User: My starting design is a nanobody against an ABC transporter from Bacillota, possibly just one domain of it.

Target: MGSKQKTLFNAAKSMEHRIAALGEAEAPEAIRTIRFRQSKALELHNPYPIMGREINKRFGDKVLLENASFNIPLGAKAALTGGNGSGKTTLIQMILNREEGISISPKAEIGYFAQNGYKYNRNQEVMEFIQEDCDYTISEIRSVLASMGFVQKDIGKKLAVLSGGEMIKLQLAKMVMGRYNILLMDEPSNFLDLPGLEALEVLMKGYAGTIVFITHDQRLLDNVADLVYEIKDNKLNLIR

Nanobody: EVQLVESGGGLVQAGGSLRLSCVASGITFSSYSGAWYRQPPGNERDWVATILRNNILYADSVKGRFTVSRDNAKNTLYLQMNSLEPEDTATYYCWDLLRGIWGQGTLVTVSS

Folding the sequences together gives this model.
């Protein structure tokens, strides 16, 4: 356990130094080598930890989904797309609530990144906030935070002084390092600048567990997604 | 139109190795997410391994012994099986995640 996390940690530190050295010259291929491994206790063994079978959903007279089915493979980064109001966030909520027709691995530990964020203690320090939900060492946490743009002086800052963009990046780092094996993300790239988006791509690609994410960002669709589901005309279709 | 054809199965003694191939036609593996399954005699199909763009996962029973790889130029998915045991005896299938299709299967028999 520790040696696997240490190896992943060292790869993250190497990536940070290479990004800094290469910011003006080198290929993004080096960024793609970061891997974040899960502890043994969090490993899922079901090849499809999230499945939906013949799902129907409506709000009053409005039909959102008719007879929809889907399979999310273990370890996949599955994108969910569709027009505004098509039912994307609703489907994520149905998964969170384990509604009828949805099967989730019994050992699933789901982390949810909502676009609205979640409540936090503004008087907490950055390091305290991360440490609440993870088994990583302080050195490992510092390395991940550095890849997200947090330098050593930032570790002691209170959350209250972070910019909105910094807080979003911190919440994403917390989620990736947290005790989860499935992540659900609602528009995780919103309000990120280009370096933040690049960091998000690295974290998502390197995450060992399963991610289901809503996005309209073509970069995430092109660079991260293993498969893409689209909600259109009340149907859920695997389009890529 | 889309077809998956497995090959490379056969009879091997315990401790031996085999490499299975899955050749796809009608699709390009460059974006392919797929899996290997196996069906032991008289039993259900069991998951063996999954390959994704940035992740490869293995069933506990094969970790460290089996390796999945992909050759995009040949449009082929491989399963390298080492340290084979009689319990590995099964028909091995590849599975195309995107289109939900199975290959015909290739039989692997491991004798003691």
């Amino acid at each position: 356990m520790g040696s696997k996390q240490k190896t992943l940690f060292n790869a993250a530190k190497s990536m940070e130094h290479r990004i800094a050295a290469l910011g003006e010259a080198e290929a993004p291929e080096a960024i793609r080598t970061i891997r974040f491994r899960q502890s043994k206790a969090l490993e899922l063994h079901n090849p499809y930890p999230i499945m939906g079978r013949e799902i129907n959903k409506r709000f009053g007279d409005k039909v959102l989904l008719e007879n929809a089915s889907f399979n999310i493979p273990l370890g996949a980064k599955a994108a969910l797309t569709g027009g505004n109001g098509s039912g994307k966030t609703t489907l994520i909520q149905m998964i969170l609530n384990r509604e009828e027709g949805i099967s989730i691995s019994p050992k699933a530990e789901i982390g949810y990144f909502a676009q609205n964020g979640y409540k936090y203690n503004r008087n907490q320090e950055v390091m305290e906030f991360i440490q609440e939900d993870c088994d990583y060492t302080i050195s490992e946490i510092r390395s991940v935070l550095a890849s997200m743009g947090f330098v050593q002086k930032d570790i002691g800052k209170k959350l209250a002084v972070l910019s909105g963009g910094e807080m979003i990046k911190l919440q994403l780092a917390k989620m990736v390092m947290g005790r989860y094996n499935i992540l659900l993300m609602d528009e995780p790239s919103n309000f990120l600048d280009l370096p933040g988006l690049e960091a998000l791509e690295v974290l998502m690609k390197g995450y060992a567990g399963t991610i289901v994410f809503i996005t309209h960002d073509q970069r995430l669709l092109d660079n991260v997604a293993d498969l893409v589901y689209e909600i259109k005309d009340n149907k859920l279709n695997l389009i890529r | 139109e889309v077809q998956l054809v497995e090959s490379g199965g056969g009879l091997v003694q315990a401790g031996g190795s085999l490499r299975l191939s899955c050749v796809a036609s009608g699709i390009t593996f460059s974006s392919y997410s797929g899996a290997w399954y196996r069906q032991p005699p008289g039993n259900e199909r069991d998951w063996v391994a999954t390959i994704l763009r940035n992740n490869i996962l293995y069933a506990d029973s094969v970790k460290g012994r089996f390796t999945v790889s992909r050759d995009n130029a040949k449009n082929t998915l491989y399963l390298q099986m080492n340290s084979l045991e009689p319990e590995d005896t099964a028909t091995y299938y590849c599975w195309d995640l995107l289109r939900g299709i199975w290959g015909q299967g290739t039989l692997v028999t491991v004798s003691s």

How does it sit?

Expert: Every structure and binding outcome here is predicted from modelled complexes, not measured. Numbering is sequential along each chain, with no antibody scheme.

The binder's CDR2 lies across the target loops around G75, A208 and D226, making several hydrogen bonds to their backbone. CDR3 rests against target Y48, P73, L238 and R240. From the framework, W47 meets target P47, D60 hydrogen-bonds to target H45, and K63 forms a salt bridge with target E43.

User: Binder N55 hydrogen-bonds to the backbone of target G75 and A208, while binder L98 touches target L238 and R240. True or false: N55I/L98F makes a weaker binder.

Expert: True, it is predicted to be far weaker. No reliable pose emerges. Isoleucine cannot make asparagine's side-chain hydrogen bonds, and phenylalanine may be too bulky, so either edit could be responsible.

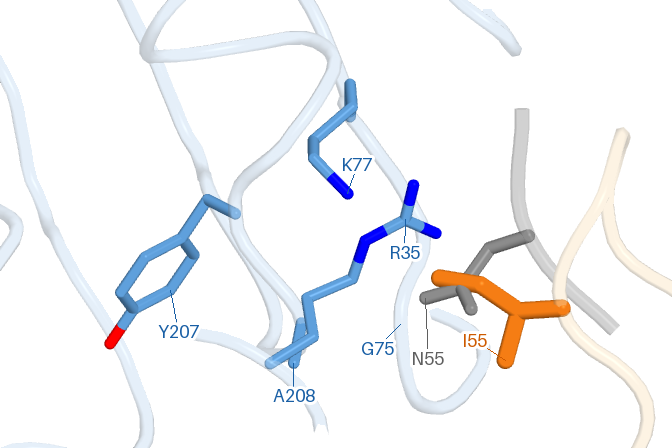
N55I near target G75, K77 and A208, with the old side chain gray, the new one orange and target residues blue. Only one of the repeated predictions is pictured each time, with dashes for its possible hydrogen bonds; a bond that most other predictions lack is treated as absent in the text.

User: N55K/L97N replaces the same asparagine, plus the leucine lying against target Y48 and P73. Would that count as affinity maturation?

Expert: No, predicted affinity erodes sharply, and the candidate has no dependable placement. Lysine may not reproduce the backbone bonds, while a polar asparagine probably suits the tyrosine and proline rings poorly.

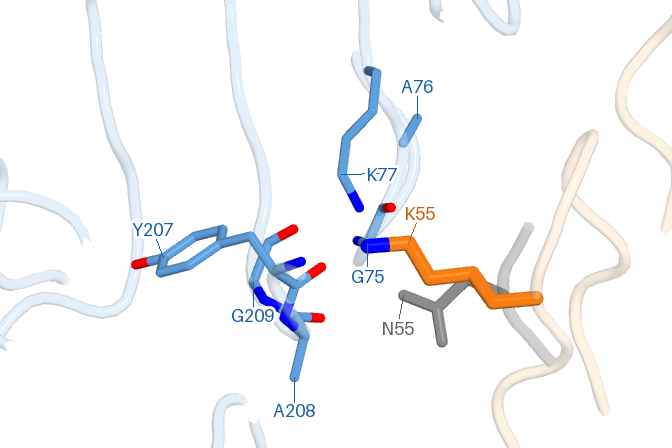
N55K laid onto the earlier design's pose, near target G75, K77 and A208.

User: What happens to binding if we go with L97F alone, at that same contact with target Y48 and P73?

Expert: It is predicted to improve, so this becomes the working design. F97 keeps both neighbours and also reaches target N71, L227 and L238. The larger ring probably fills this mostly hydrophobic patch better, although binder W95 loses its hydrogen bond to target Y48.

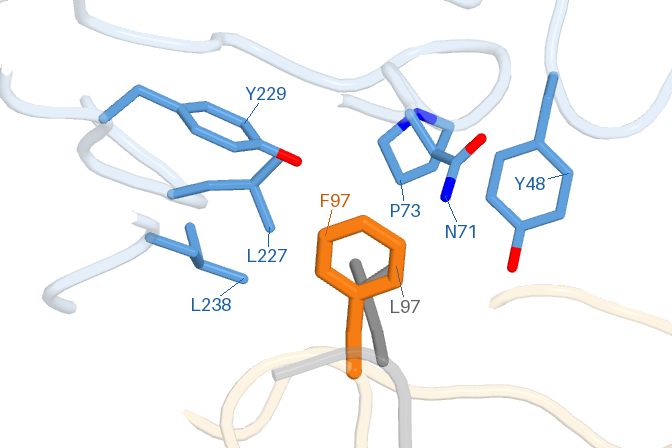
L97F among target Y48, N71, P73, L227 and L238.

User: Binder L52 nestles against target G75, A76 and D226, and F97 occupies that patch. Would L52D/F97Y hurt the binder's grip?

Expert: Yes, the modelled grip is much weaker, with no convincing pose. Aspartate would put negative charge beside target D226, and tyrosine might bury a hydroxyl among nonpolar groups. Their effects cannot be separated.

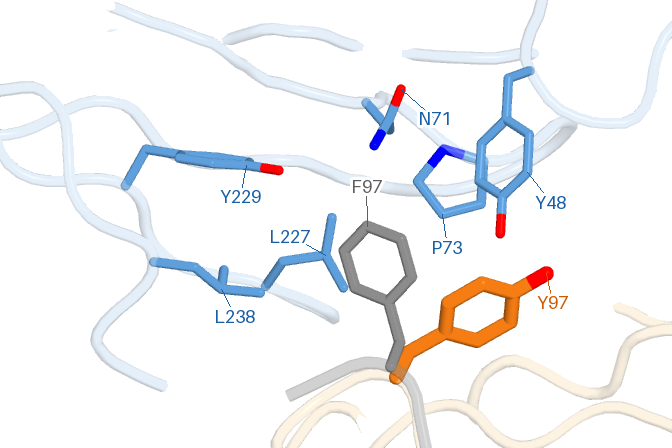
F97Y laid onto the earlier design's pose, beside target Y48, P73 and L227.

User: L52I/N55I alters the leucine on target G75, A76 and D226 and the asparagine bonded to target G75 and A208. Which binds more strongly, this candidate or the working design?

Expert: The working design, by a wide predicted margin. The candidate docks differently, with I52 on target P73 and L227, and I55 on target P73, A76 and D226. Those contacts apparently cannot replace the original CDR2 fit.

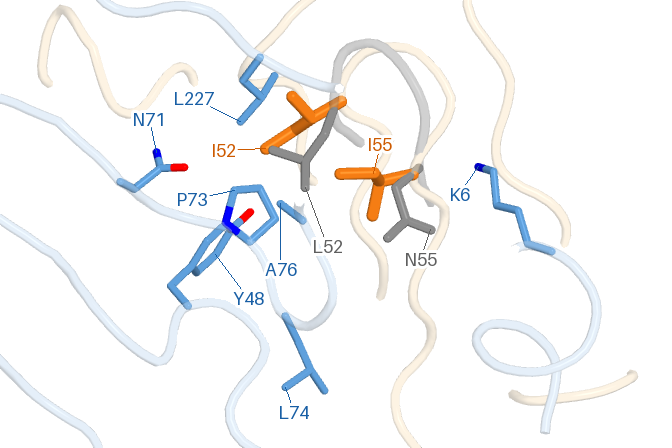
L52I/N55I near target P73, A76 and L227, with the old binder laid onto the new pose.

User: Binder I56 has no lasting contact with the target. Describe the binding consequence of I56S.

Expert: Decline, and the predicted drop is large. S56 makes no lasting contact either, but the pose shifts. Binder Y37, N54 and W95 gain contacts, while W47 leaves target P47, and N55 and D60 lose their bonds to target A208 and H45. The isoleucine may support CDR2's shape from within the nanobody.

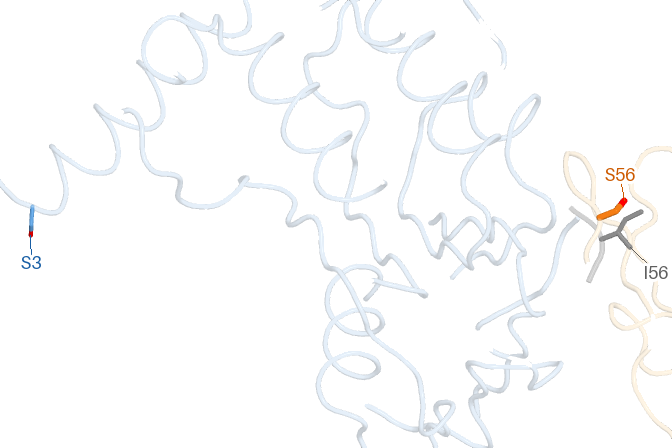
I56S, shown with target S3.

User: True or false: N55R, replacing the asparagine that bonds to target G75 and A208, weakens binding.

Expert: True, computed binding is far weaker, and no clear pose forms. In this version of the loop, arginine presumably gives up the short-range backbone bonds without finding compensation.

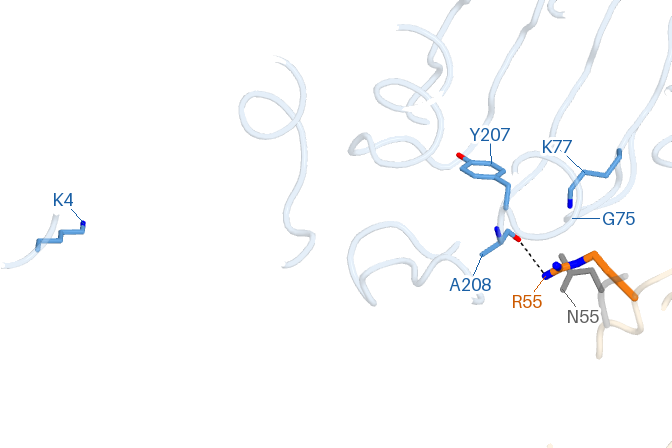
N55R near target G75, K77 and A208.

User: I56P/F97H changes that noncontacting isoleucine and the ring on target Y48, P73 and L227. Is it affinity-maturing?

Expert: No, expected affinity falls steeply, without a trustworthy pose to inspect. Proline could distort the binder's backbone, and histidine is smaller and more polar than phenylalanine. Either might explain it.

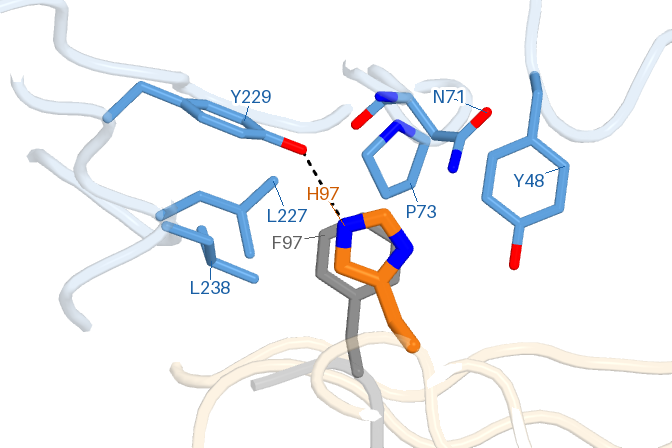
F97H among target Y48, P73, L227 and L238.

User: What happens with N55D/I56Q? Binder N55 holds the backbone of target G75 and A208, while I56 has no regular partner.

Expert: Predicted binding gets much weaker. In a shifted pose, D55 forms a salt bridge with target R35, which Q56 only grazes. Framework contacts rearrange, binder N54 leaves target K205, and binder L57 leaves target L74. The new salt bridge seems too little to pay for the disruption.

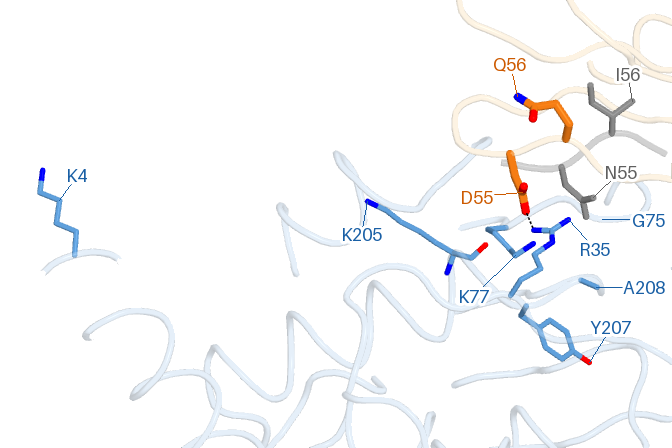
N55D/I56Q near target R35, G75, K205 and A208.

User: Binder L52 touches target G75, A76 and D226, and binder L57 touches target L74 and G75. Would L52M/L57V loosen the grip?

Expert: No, binding is expected to hold about steady, and the working design stays as it is. M52 contacts target P73, A76 and D226, while V57 keeps target L74. Both remain hydrophobic, which plausibly preserves enough packing.

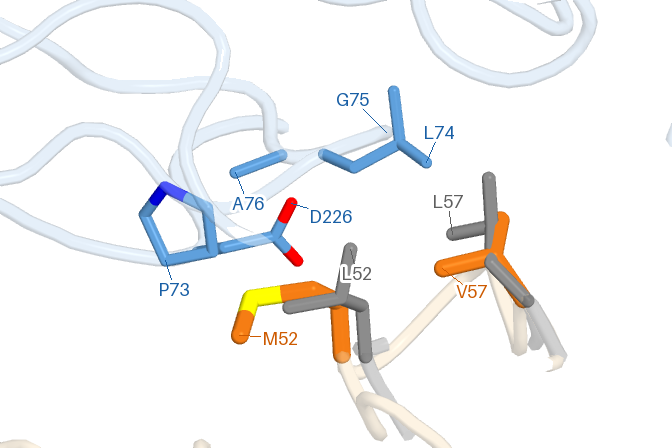
L52M/L57V beside target P73, L74, A76 and D226.

User: Binder R53 hydrogen-bonds to the backbone of target D222, N223 and A225, and its own backbone bonds to target D226. How does R53G rank against the working design?

Expert: The working design is predicted to bind far more strongly, and the candidate finds no credible pose. Glycine removes the side chain that donates hydrogen bonds at the end of a target helix, and may also loosen the loop. This suggests R53 is an anchor.

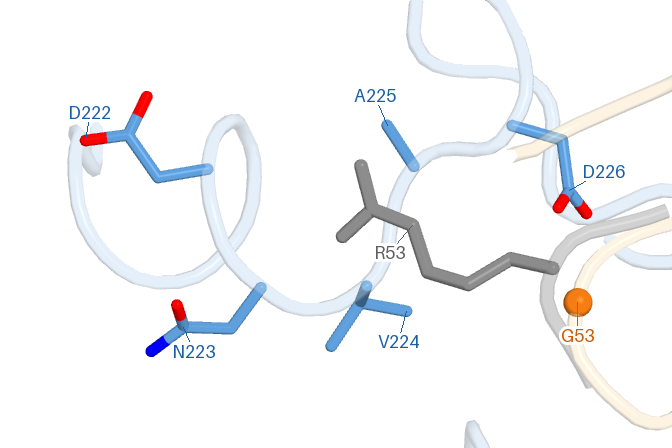
R53G laid onto the earlier design's pose, near target D222, N223, A225 and D226.

User: Binder N54 rests on target K205, and N55 bonds to target G75 and A208. What does N54F/N55R do to binding?

Expert: Improvement, according to the prediction, so both edits join the working design. F54 contacts target K205 and V224. R55 bonds to the backbone of target G206 and lies against A208, despite the like charge of target K77 nearby. Binder R53 also gains packing against target D226.

N55R alone does badly, so context matters. The added ring may seat the loop where arginine can find a partner, though N54F by itself is untested.

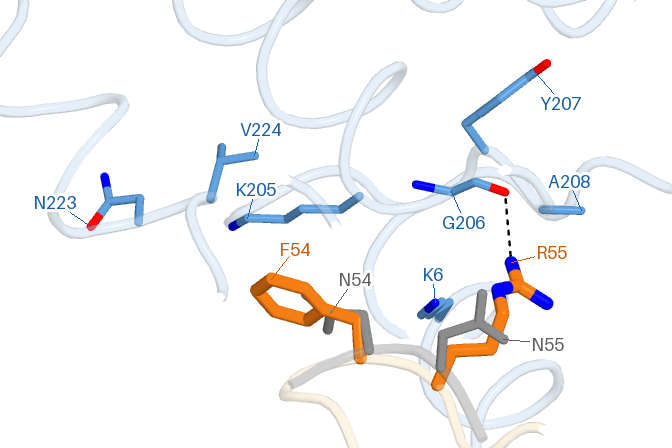
N54F/N55R near target K205, G206, A208 and V224.

User: L52N/R53H replaces the leucine on target G75, A76 and D226 and the arginine bonded to target D222, N223 and A225. True or false: binding weakens.

Expert: True, and greatly so in the prediction, with no well-defined pose. Asparagine sacrifices hydrophobic packing, and histidine probably lacks the reach for arginine's bonds. Both may contribute.

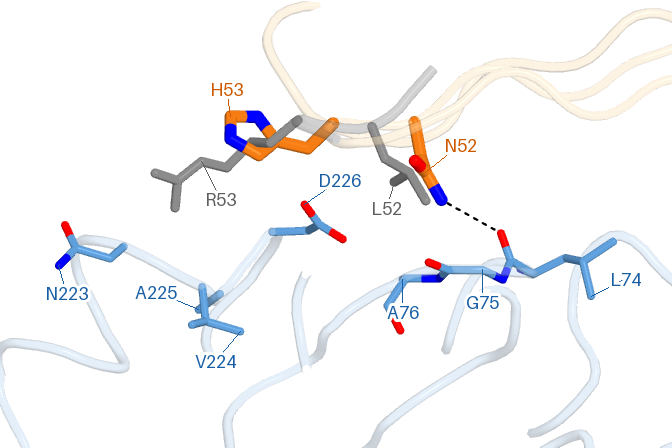
L52N/R53H near target G75, A76, N223 and D226.

User: Would R53S alone, at those same bonds to the target backbone, mature affinity?

Expert: No, it erodes predicted affinity severely, leaving the placement uncertain. Serine is less flexible than glycine and can hydrogen-bond, so the likely problem in both cases is losing arginine's long, positively charged side chain.

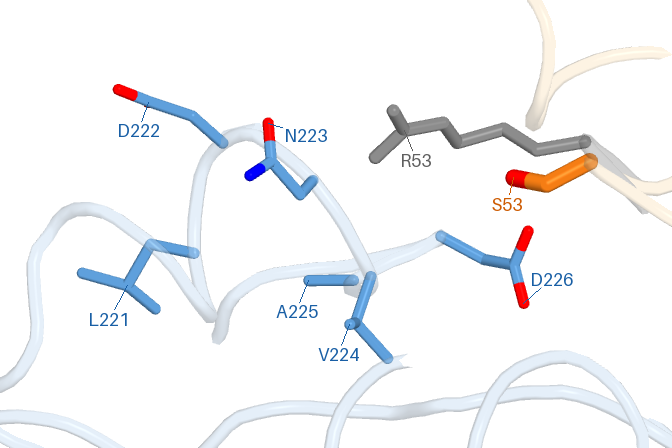
R53S laid onto the earlier design's pose, near target D222, N223 and A225.

User: Binder L57 lies on target L74 and G75, while binder R99 has no persistent contact. What happens if we go with L57V/R99N?

Expert: Modelled binding improves, and both edits enter the working design. V57 touches only target L74, and N99 has no persistent partner, so the contacts do not explain the gain. Neither edit appears alone, so neither can take the credit.

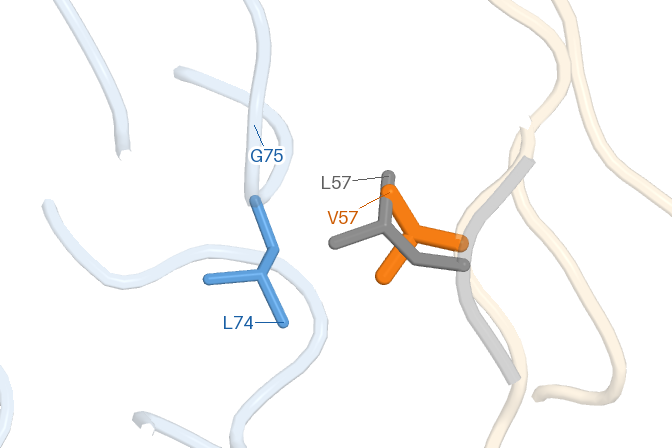
L57V beside target L74 and G75.

User: Which design comes out best overall?

Expert: The one carrying N54F/N55R/L57V/L97F/R99N. It is predicted to bind far better than the start, with a confidently modelled interface.

Its sequence: EVQLVESGGGLVQAGGSLRLSCVASGITFSSYSGAWYRQPPGNERDWVATILRFRIVYADSVKGRFTVSRDNAKNTLYLQMNSLEPEDTATYYCWDFLNGIWGQGTLVTVSS

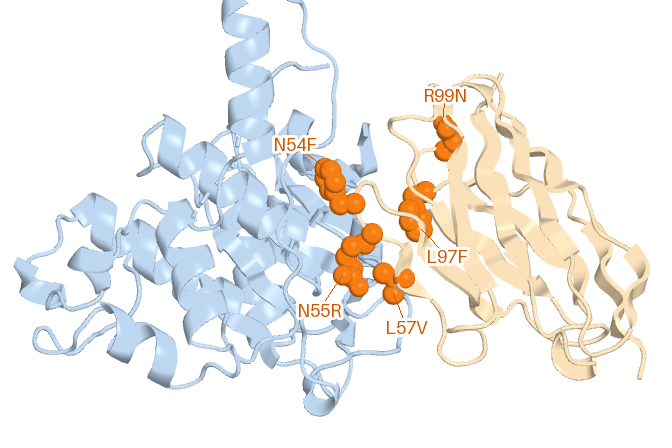
The whole final complex, with the target pale blue, the binder pale orange and side chains that differ from the start as orange spheres.

User: So what does this target want from a binder?

Expert: The predictions favor hydrogen bonds to its backbone, surrounded by hydrophobic packing. In CDR2, that means arginine at 53, bonding to target D222 and A225, and a nonpolar residue such as leucine at 52, against target A76 and D226. Phenylalanine at 54 and arginine at 55 are favored together, covering target K205, V224 and A208, while valine suffices at 57 against target L74.

In CDR3, they favor phenylalanine at 97 on target Y48, P73 and L227, with L98 retained against target L238, I239 and R240. Binder S33, Y37, W47 and D60 complete the final interface, though no candidate edits them.

They argue against shortening R53, changing N55 without F54 beside it, or replacing I56 merely because it lacks a target contact. Polar residues at binder positions 52 and 97 also look unfavorable, though that evidence comes only from paired edits.